# Fitting an antibody to a bacterial polyketide cyclase

This site on a bacterial polyketide cyclase poses a problem of mixed chemistry. Its largely helical surface sets acidic and basic side chains beside hydrophobic ones, and any charge that a binder shields from water needs a partner in return.

Target sequence: MDAVLTPIAELDAELNQMILEGRALEAFEKFYADSCVMMDQGFEPWEGKELNRQREEDFFSKITDFRAGELKESAVGDDVTFSIWHFDYTHAEWGDVKYDQVAVRHWKDGKIVLERFYKG

Starting antibody Fv: VH: EVQLVQSGAEVKKPGASVKVSCKASGYTFTVYYIHWVRQAPGQGLEWIGGIIAYVGKKVYRRKFQGRVTMTADTSTSTVYMELSSLRSEDTAVYYCAREGSLFAFDVWGQGTLVTVSS VL: DVQVTQSPSSLSASVGDRVTITCRSSQSLRDSLGDNLLSWYLHKPGKAPQLLIYEASNRASGVPDRFSGSGSGTDFTLTISSLQPEDFATYYCMQSRDLKPTFGQGTKVEIK

The predicted pose of the binder on its target:
């Protein structure tokens, strides 16, 4: 489907809206490519949708008290989007966690192929 | 096996409240919405509301706002729907259903008959 | 806020007939990826509803291939290519474009 393309600004906005609605796993299934790679500082890259699905489900299943998930800012480049989030929650393994995060998403053919997280 | 199992039938008088339970098994219930849908005799399916436990979000149909409360108990993997100020027109079979990753209600409970009569 | 309207309200058919049910939405159900967030359910008295079609055209697991869905935007169709005895039931469409899903009024398919 290379003849008709939705601008990645619209795709990213809908993805973020689904996250705000609590539909993060449905958003993951919808917007991430089968080949998606996710990266975070201090870890080897996580390659492939199946591995990352398991990681996403594990993460959300262990949230025991959710206090905030706020989209602060976003920006759009040619094939990349940036979202700054504020999160505040309790995780069963990590305890109380409060941080700002930048999600950098690289898009190809309407799907995310690489996402990298930066924390402040 | 993914399952939703509901509490048994209830008979109530007008003005009372009813609380129906929906116990989830076979999946991580906190990370998907569970919705409530009812069918009154001779009527179609009517969405009441939904809850997703990990963020504590609840959405209610405007018609039920103020009379319905949905809660979740993560320790028992159970969601509850409480409907107050019952009227005879609230007589219906009440279903819970999971909103799966396909944006559709893919798993349903067996239904709970609530009868409101004087 | 988003309304869906089914047609017809009921129909009579014989085993083997081709059956077509339509669903019209007050707003487009197309998302940013071009997927149409419309699902179809089968409901028999005394049983829970059963998902048949999701995203307008995809059959749910275990659903026979005589069931098909089509349409986009605001106009959708459920087709049963050759009606079987177990298909006499009431059928519902549901929009899920937002957090407040809504059902159509239902279409009762009866034996002629």
């Amino acid at each position: 489907m290379d003849a008709v393309l939705t601008p990645i600004a619209e795709l990213d906005a809908e993805l973020n809206q689904m996250i705000l609605e609590g539909r993060a796993l449905e958003a993951f299934e919808k917007f991430y490519a089968d080949s998606c790679v996710m990266m975070d500082q201090g870890f080897e890259p996580w390659e492939g949708k199946e591995l990352n699905r398991q990681r996403e489900e594990d993460f959300f299943s262990k949230i025991t008290d959710f206090r905030a998930g706020e989209l602060k800012e976003s920006a759009v480049g040619d094939d990349v989007t940036f979202s700054i989030w504020h999160f505040d929650y309790t995780h069963a393994e990590w305890g109380d966690v409060k941080y700002d995060q930048v999600a950098v998403r690289h898009w190809k053919d309407g799907k995310i192929v690489l996402e990298r997280f930066y924390k402040g | 096996e993914v399952q939703l199992v509901q509490s048994g039938a209830e008979v109530k008088k007008p003005g009372a409240s009813v609380k129906v339970s929906c116990k989830a098994s076979g999946y991580t219930f906190t990370v998907y919405y569970i919705h409530w849908v009812r069918q009154a005799p001779g009527q179609g399916l009517e969405w009441i509301g939904g809850i997703i436990a990990y963020v504590g979000k609840k959405v209610y149909r405007r018609k039920f706002q103020g009379r319905v409360t949905m809660t979740a108990d993560t320790s028992t993997s159970t969601v509850y729907m409480e409907l107050s100020s019952l009227r005879s027109e609230d007589t219906a079979v009440y279903y819970c259903a999971r909103e799966g990753s396909l944006f559709a209600f893919d798993v349903w409970g067996q239904g709970t008959l609530v009868t409101v009569s004087s | 806020d988003v309304q869906v309207t089914q047609s017809p309200s009921s129909l009579s058919a014989s085993v083997g007939d081709r059956v077509t049910i339509t669903c019209r939405s007050s707003q487009s159900l197309r998302d940013s990826l071009g997927d149409n967030l419309l699902s179809w359910y089968l409901h028999k008295p005394g049983k829970a509803p059963q998902l048949l079609i999701y995203e307008a055209s995809n059959r749910a697991s275990g659903v026979p291939d005589r069931f098909s869905g089509s349409g986009s935007g605001t106009d959708f169709t459920l087709t049963i290519s050759s009606l079987q005895p177990e298909d006499f039931a009431t059928y519902y469409c549901m929009q899920s474009r937002d957090l407040k899903p809504t059902f159509g009024q239902g279409t009762k398919v009866e034996i002629k």

Numbering is sequential along each chain. Each variant's structure and change in binding are computed, not measured. Every variant is built on and compared with the parent, the best design so far.

## Heavy-chain Asn33 and Gln103

Asparagine in place of heavy-chain Tyr33, with glutamine in place of Phe103, is predicted to be severely damaging. In the parent, Tyr33 hydrogen-bonds to the backbone of target Glu21, and both rings lie against target Arg23. The variant cannot be placed reliably on the target, so its contacts are unknown.

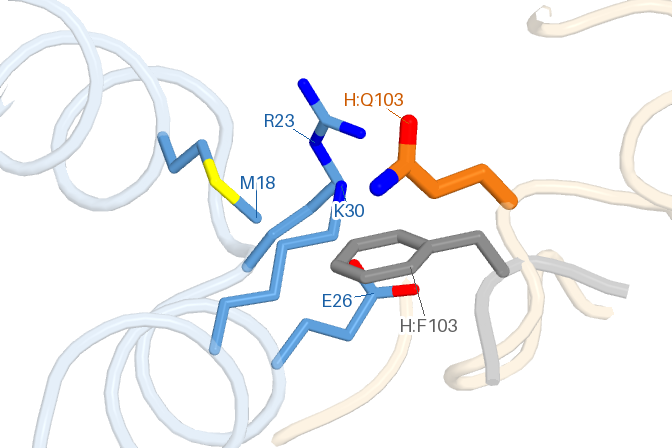
Glutamine (orange) in place of heavy-chain Phe103 (gray), with target Met18, Arg23, Glu26 and Lys30 (blue). Only one of the repeated predictions is pictured each time, with dashes for its possible hydrogen bonds; the text counts only contacts that most of the models share.

## Heavy-chain His52 and Met101

Histidine in place of heavy-chain Ile52 and methionine in place of Ser101 are expected to hurt badly. Histidine gains a hydrogen bond to the backbone of target Gly22, while methionine loses serine's faint contact with target Glu26 and Glu29. Light-chain Arg97 also loses its salt bridge to target Glu14, suggesting a wider disturbance.

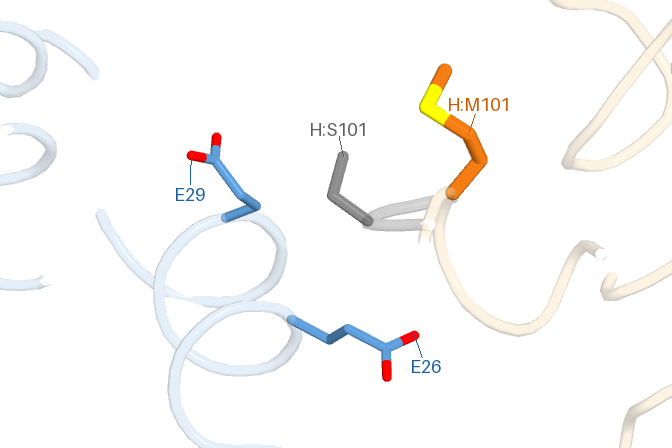
Methionine in place of heavy-chain Ser101, with target Glu26 and Glu29.

## Heavy-chain Gln99 and light-chain Tyr96

Glutamine in place of heavy-chain Glu99, with tyrosine in place of light-chain Ser96, is predicted to be damaging. Glu99 forms a salt bridge with target Arg23, which Ser96 grazes, and neither replacement holds a contact. That bridge probably outweighs the repulsion between Glu99 and nearby target Glu26.

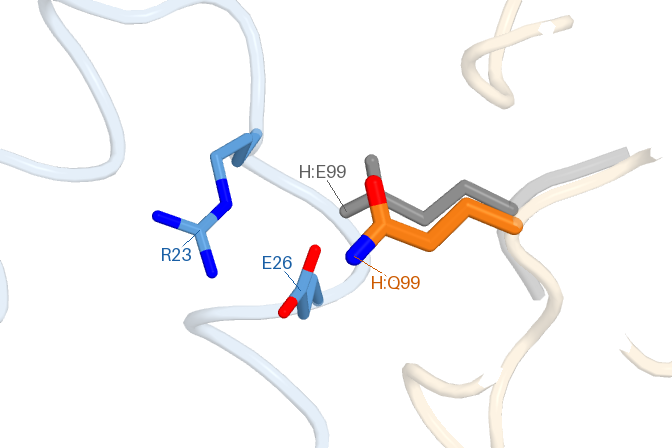
Glutamine in place of heavy-chain Glu99, with target Arg23 and Glu26.

## Heavy-chain Asn57 and light-chain Tyr98

Putting asparagine in place of heavy-chain Lys57 and tyrosine in place of light-chain Asp98 is expected to hurt. Lysine's packing against target Glu21 becomes a hydrogen bond to that residue's backbone, and aspartate's marginal contact with target Arg23 disappears. Both substitutions remove a charge near an opposite one, which may explain the loss.

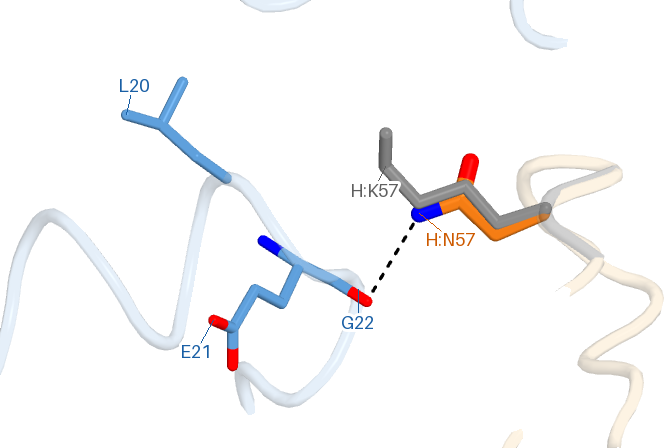
Asparagine in place of heavy-chain Lys57, with target Leu20, Glu21 and Gly22.

## Heavy-chain Ser30 and Gly103

Serine in place of heavy-chain Thr30, with glycine in place of Phe103, is predicted to be advantageous, and this variant becomes the parent. Position 30 skims target Ser61 either way. Glycine gives up the ring's packing against target Met18, Arg23, Glu26 and Lys30, so the contacts do not explain the gain.

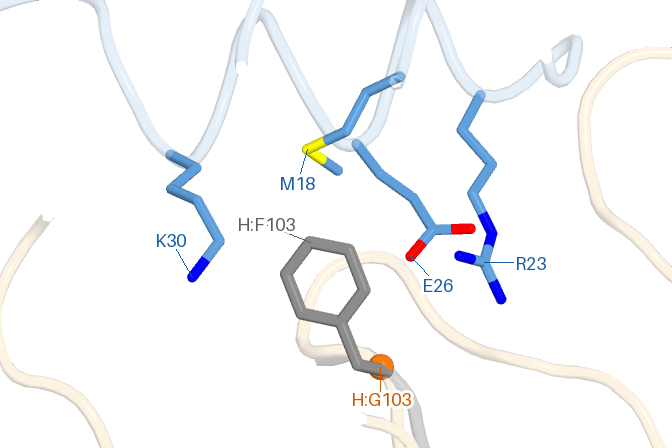
Glycine in place of heavy-chain Phe103, with target Met18, Arg23, Glu26 and Lys30.

## Heavy-chain Leu54 and light-chain Ile37

Leucine in place of heavy-chain Tyr54 and isoleucine in place of light-chain Leu37 are expected to hurt greatly. Tyrosine covers target Gly22, Phe60 and Ile63, whereas leucine meets Phe60 and Phe66. Position 37 loses its slight contact with target Lys30. Heavy-chain Tyr33 and Lys57 both release target Glu21, so the ring may help seat its neighbors.

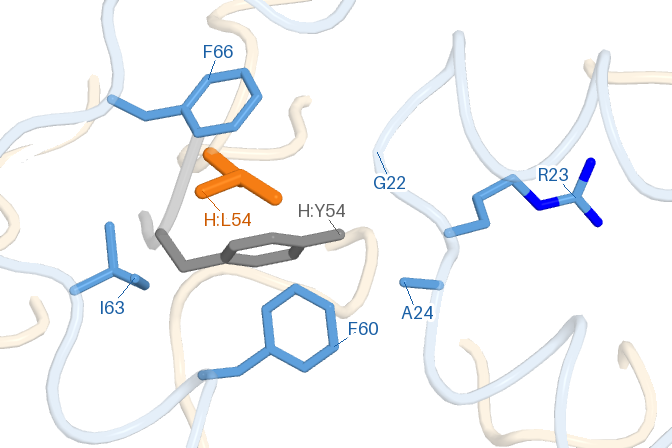
Leucine in place of heavy-chain Tyr54, with target Gly22, Phe60, Ile63 and Phe66.

## Light-chain Tyr32

Tyrosine in place of light-chain Ser32 is predicted to be damaging. Serine hydrogen-bonds to target Glu14 through both backbone and side chain. Tyrosine lies against target Thr6, Glu10 and Glu14 but makes neither bond, and the extra packing apparently cannot compensate.

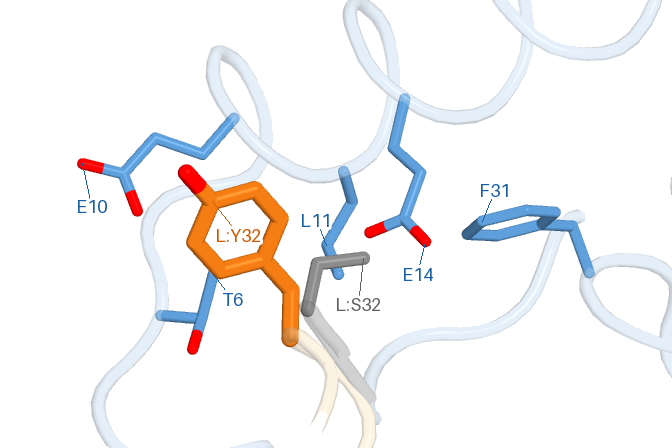
Tyrosine in place of light-chain Ser32, with target Thr6, Glu10 and Glu14.

## Heavy-chain Leu54 and light-chain Pro32

Combining leucine in place of heavy-chain Tyr54 with proline in place of light-chain Ser32 is expected to hurt. Leucine again trades target Gly22 for Phe66, and the same heavy-chain contacts with target Glu21 vanish. Proline, lacking both a hydroxyl and a backbone NH, cannot donate hydrogen bonds to target Glu14.

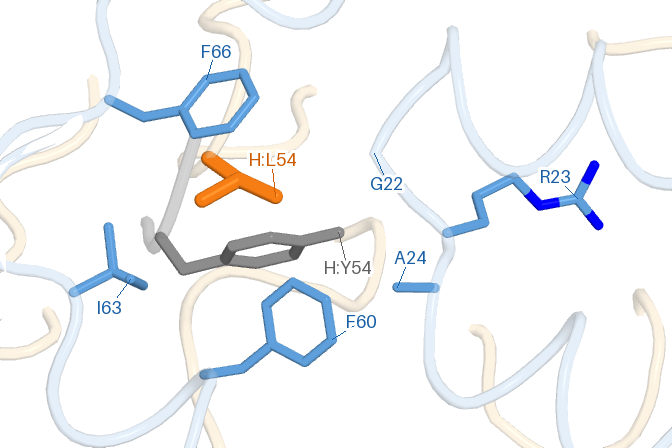
Leucine in place of heavy-chain Tyr54, with target Gly22, Phe60, Ile63 and Phe66.

## Heavy-chain Ala31 and Arg54

Alanine in place of heavy-chain Val31, with arginine in place of Tyr54, is predicted to be damaging. Alanine keeps target Leu25 but no longer reaches Phe60 or Ser61. Arginine hydrogen-bonds to the backbone of target Gly22 but loses Ile63. The hydrophobic patch is probably less well covered.

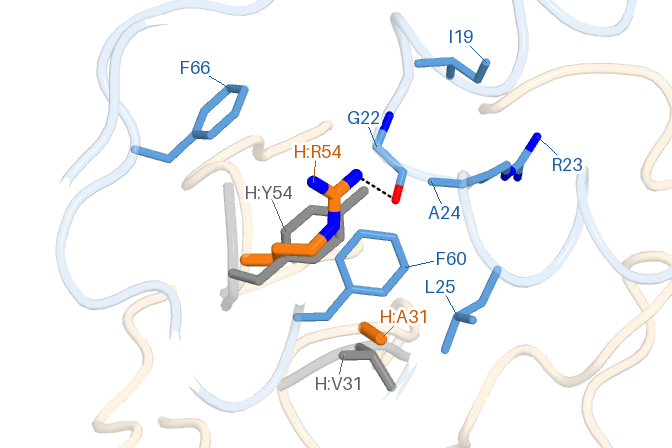
Alanine and arginine in place of heavy-chain Val31 and Tyr54, with target Gly22, Leu25 and Phe60.

## Heavy-chain Asp33 and light-chain Gly31

Aspartate in place of heavy-chain Tyr33 and glycine in place of light-chain Asp31 are expected to hurt severely. Position 33 lets go of target Glu21 and Arg23, and glycine forfeits a salt bridge to target Lys30. The bridge from heavy-chain Glu99 to target Arg23 also breaks. Either substitution could be responsible.

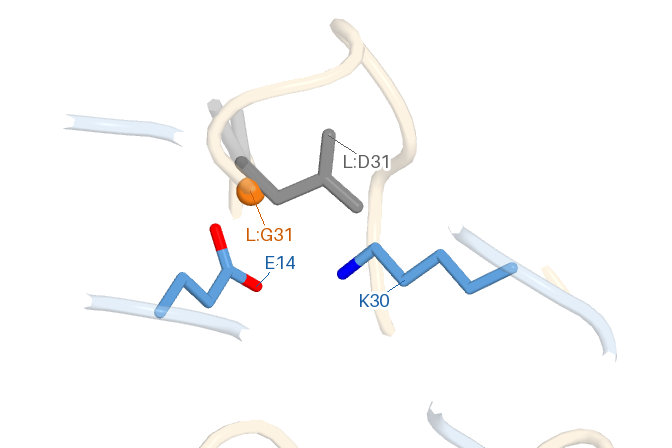
Glycine in place of light-chain Asp31, with target Glu14 and Lys30.

## Heavy-chain His52 and light-chain Ile99

Histidine in place of heavy-chain Ile52, with isoleucine in place of light-chain Leu99, is predicted to be highly damaging. In the parent, Ile52 brushes target Glu21 and Gly22, while Leu99 rests on target Glu21 and Arg23. No dependable complex emerges for the variant. Both His52 variants fare poorly, although neither isolates the histidine.

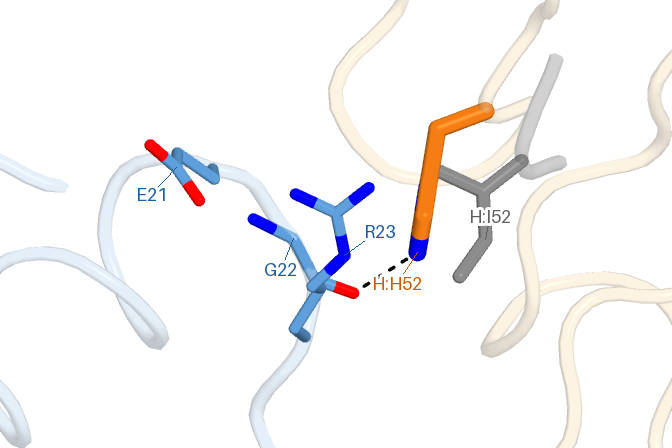
Histidine in place of heavy-chain Ile52, with target Glu21, Gly22 and Arg23.

## Heavy-chain Phe31 and Ile32

Phenylalanine in place of heavy-chain Val31 and isoleucine in place of Tyr32 are expected to hurt badly. Phenylalanine reaches the same target residues as valine, and isoleucine loses faint contacts with target Leu25 and Glu57. Heavy-chain Tyr54 slips off target Ile63, possibly through crowding.

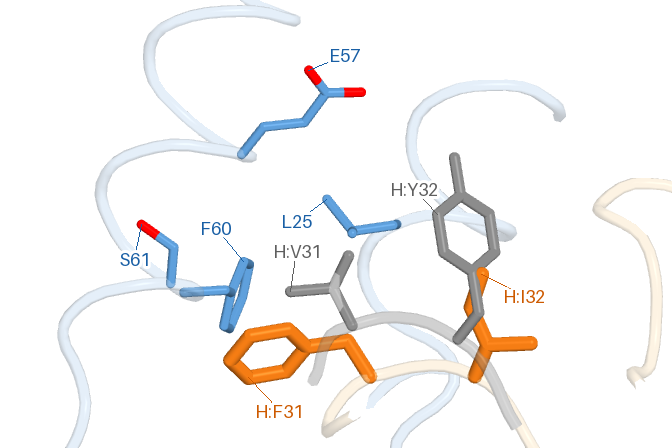
Phenylalanine and isoleucine in place of heavy-chain Val31 and Tyr32, with target Leu25, Glu57, Phe60 and Ser61.

## Heavy-chain Phe55

Phenylalanine in place of heavy-chain Val55 is expected to help, and it is carried forward. The ring keeps valine's contacts with target Gly22 and Phe66 and extends to Leu20 and Glu21. This broader packing seems to outweigh a lost salt bridge between light-chain Asp35 and target Lys30.

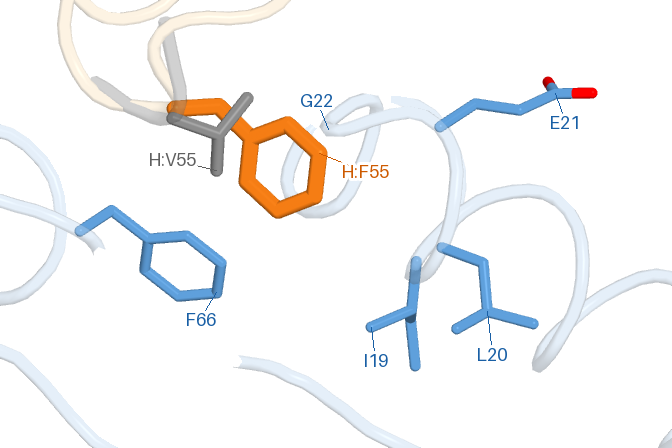
Phenylalanine in place of heavy-chain Val55, with target Leu20, Glu21, Gly22 and Phe66.

## Heavy-chain Thr30

Threonine in place of heavy-chain Ser30 is predicted to be tolerated, with little change, and the parent keeps serine. Both residues only graze target Ser61. This reversal suggests that heavy-chain Gly103 supplies the earlier gain, perhaps by removing a bulky ring from among charged groups.

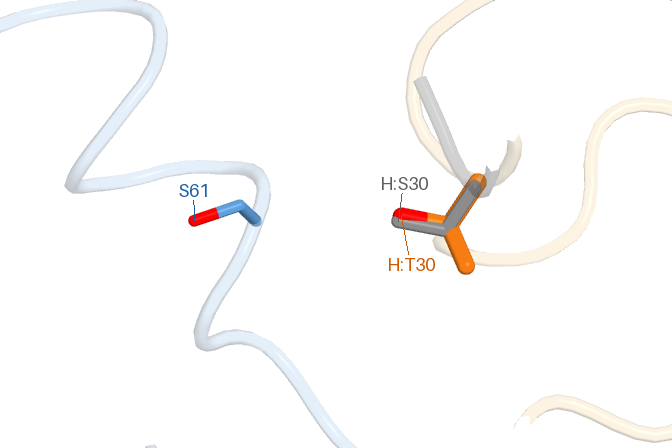
Threonine in place of heavy-chain Ser30, with target Ser61.

## Heavy-chain Leu101 and light-chain Glu37

Leucine in place of heavy-chain Ser101, with glutamate in place of light-chain Leu37, is predicted to be advantageous, and both are kept. The old residues hardly reach the target. Leu101 now presses against target Leu25 and Glu29, while Glu37 forms a salt bridge with target Lys30, and light-chain Asp35 and Glu55 regain theirs. Packing, charge pairing or both may account for the gain.

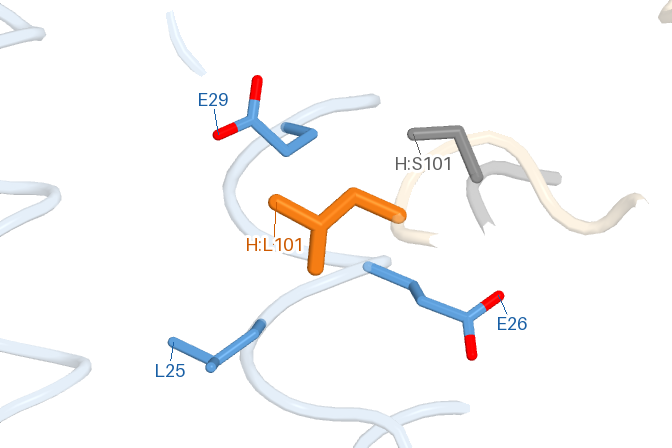
Leucine in place of heavy-chain Ser101, with target Leu25, Glu26 and Glu29.

## The resulting design

The best design carries heavy-chain Ser30, Phe55, Leu101 and Gly103 with light-chain Glu37. Its interface is confidently modelled, and it is predicted to bind far better than the starting antibody.

Final sequence: VH: EVQLVQSGAEVKKPGASVKVSCKASGYTFSVYYIHWVRQAPGQGLEWIGGIIAYFGKKVYRRKFQGRVTMTADTSTSTVYMELSSLRSEDTAVYYCAREGLLGAFDVWGQGTLVTVSS VL: DVQVTQSPSSLSASVGDRVTITCRSSQSLRDSLGDNELSWYLHKPGKAPQLLIYEASNRASGVPDRFSGSGSGTDFTLTISSLQPEDFATYYCMQSRDLKPTFGQGTKVEIK

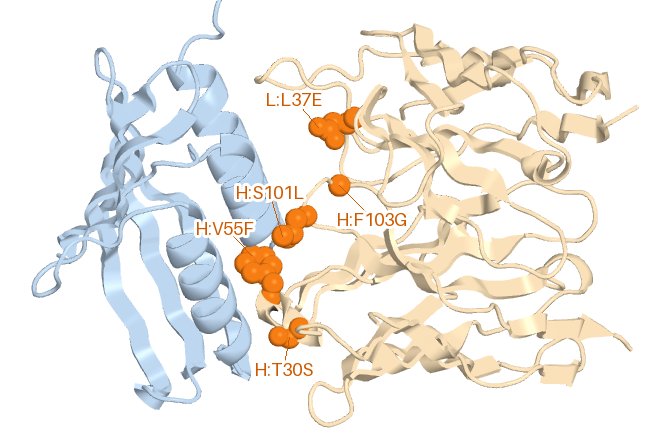
The final complex, with the target pale blue, the antibody pale orange and the substituted side chains as orange spheres.

## What this target wants

The predictions favor nonpolar cover over target Leu20, Leu25, Phe60, Ile63 and Phe66. The heavy chain supplies it with aromatic rings at 54 and 55, a compact valine at 31 and leucine at 101.

They also favor a partner for each central charge. Target Lys30 takes light-chain carboxylates at 31, 35, 37 and 55, and target Arg23 takes heavy-chain Glu99. Target Glu14 pairs with light-chain Arg97 and the small hydrogen-bond donor Ser32, while heavy-chain Tyr33 and Lys57 hold target Glu21.

Added bulk is expected to help only in places: the models disfavor phenylalanine relative to glycine at heavy-chain 103, and tyrosine relative to serine at light-chain 32. On the weaker evidence of paired substitutions, they also argue against histidine at heavy-chain 52, resizing heavy-chain Val31, and replacing heavy-chain Tyr33 or Tyr54.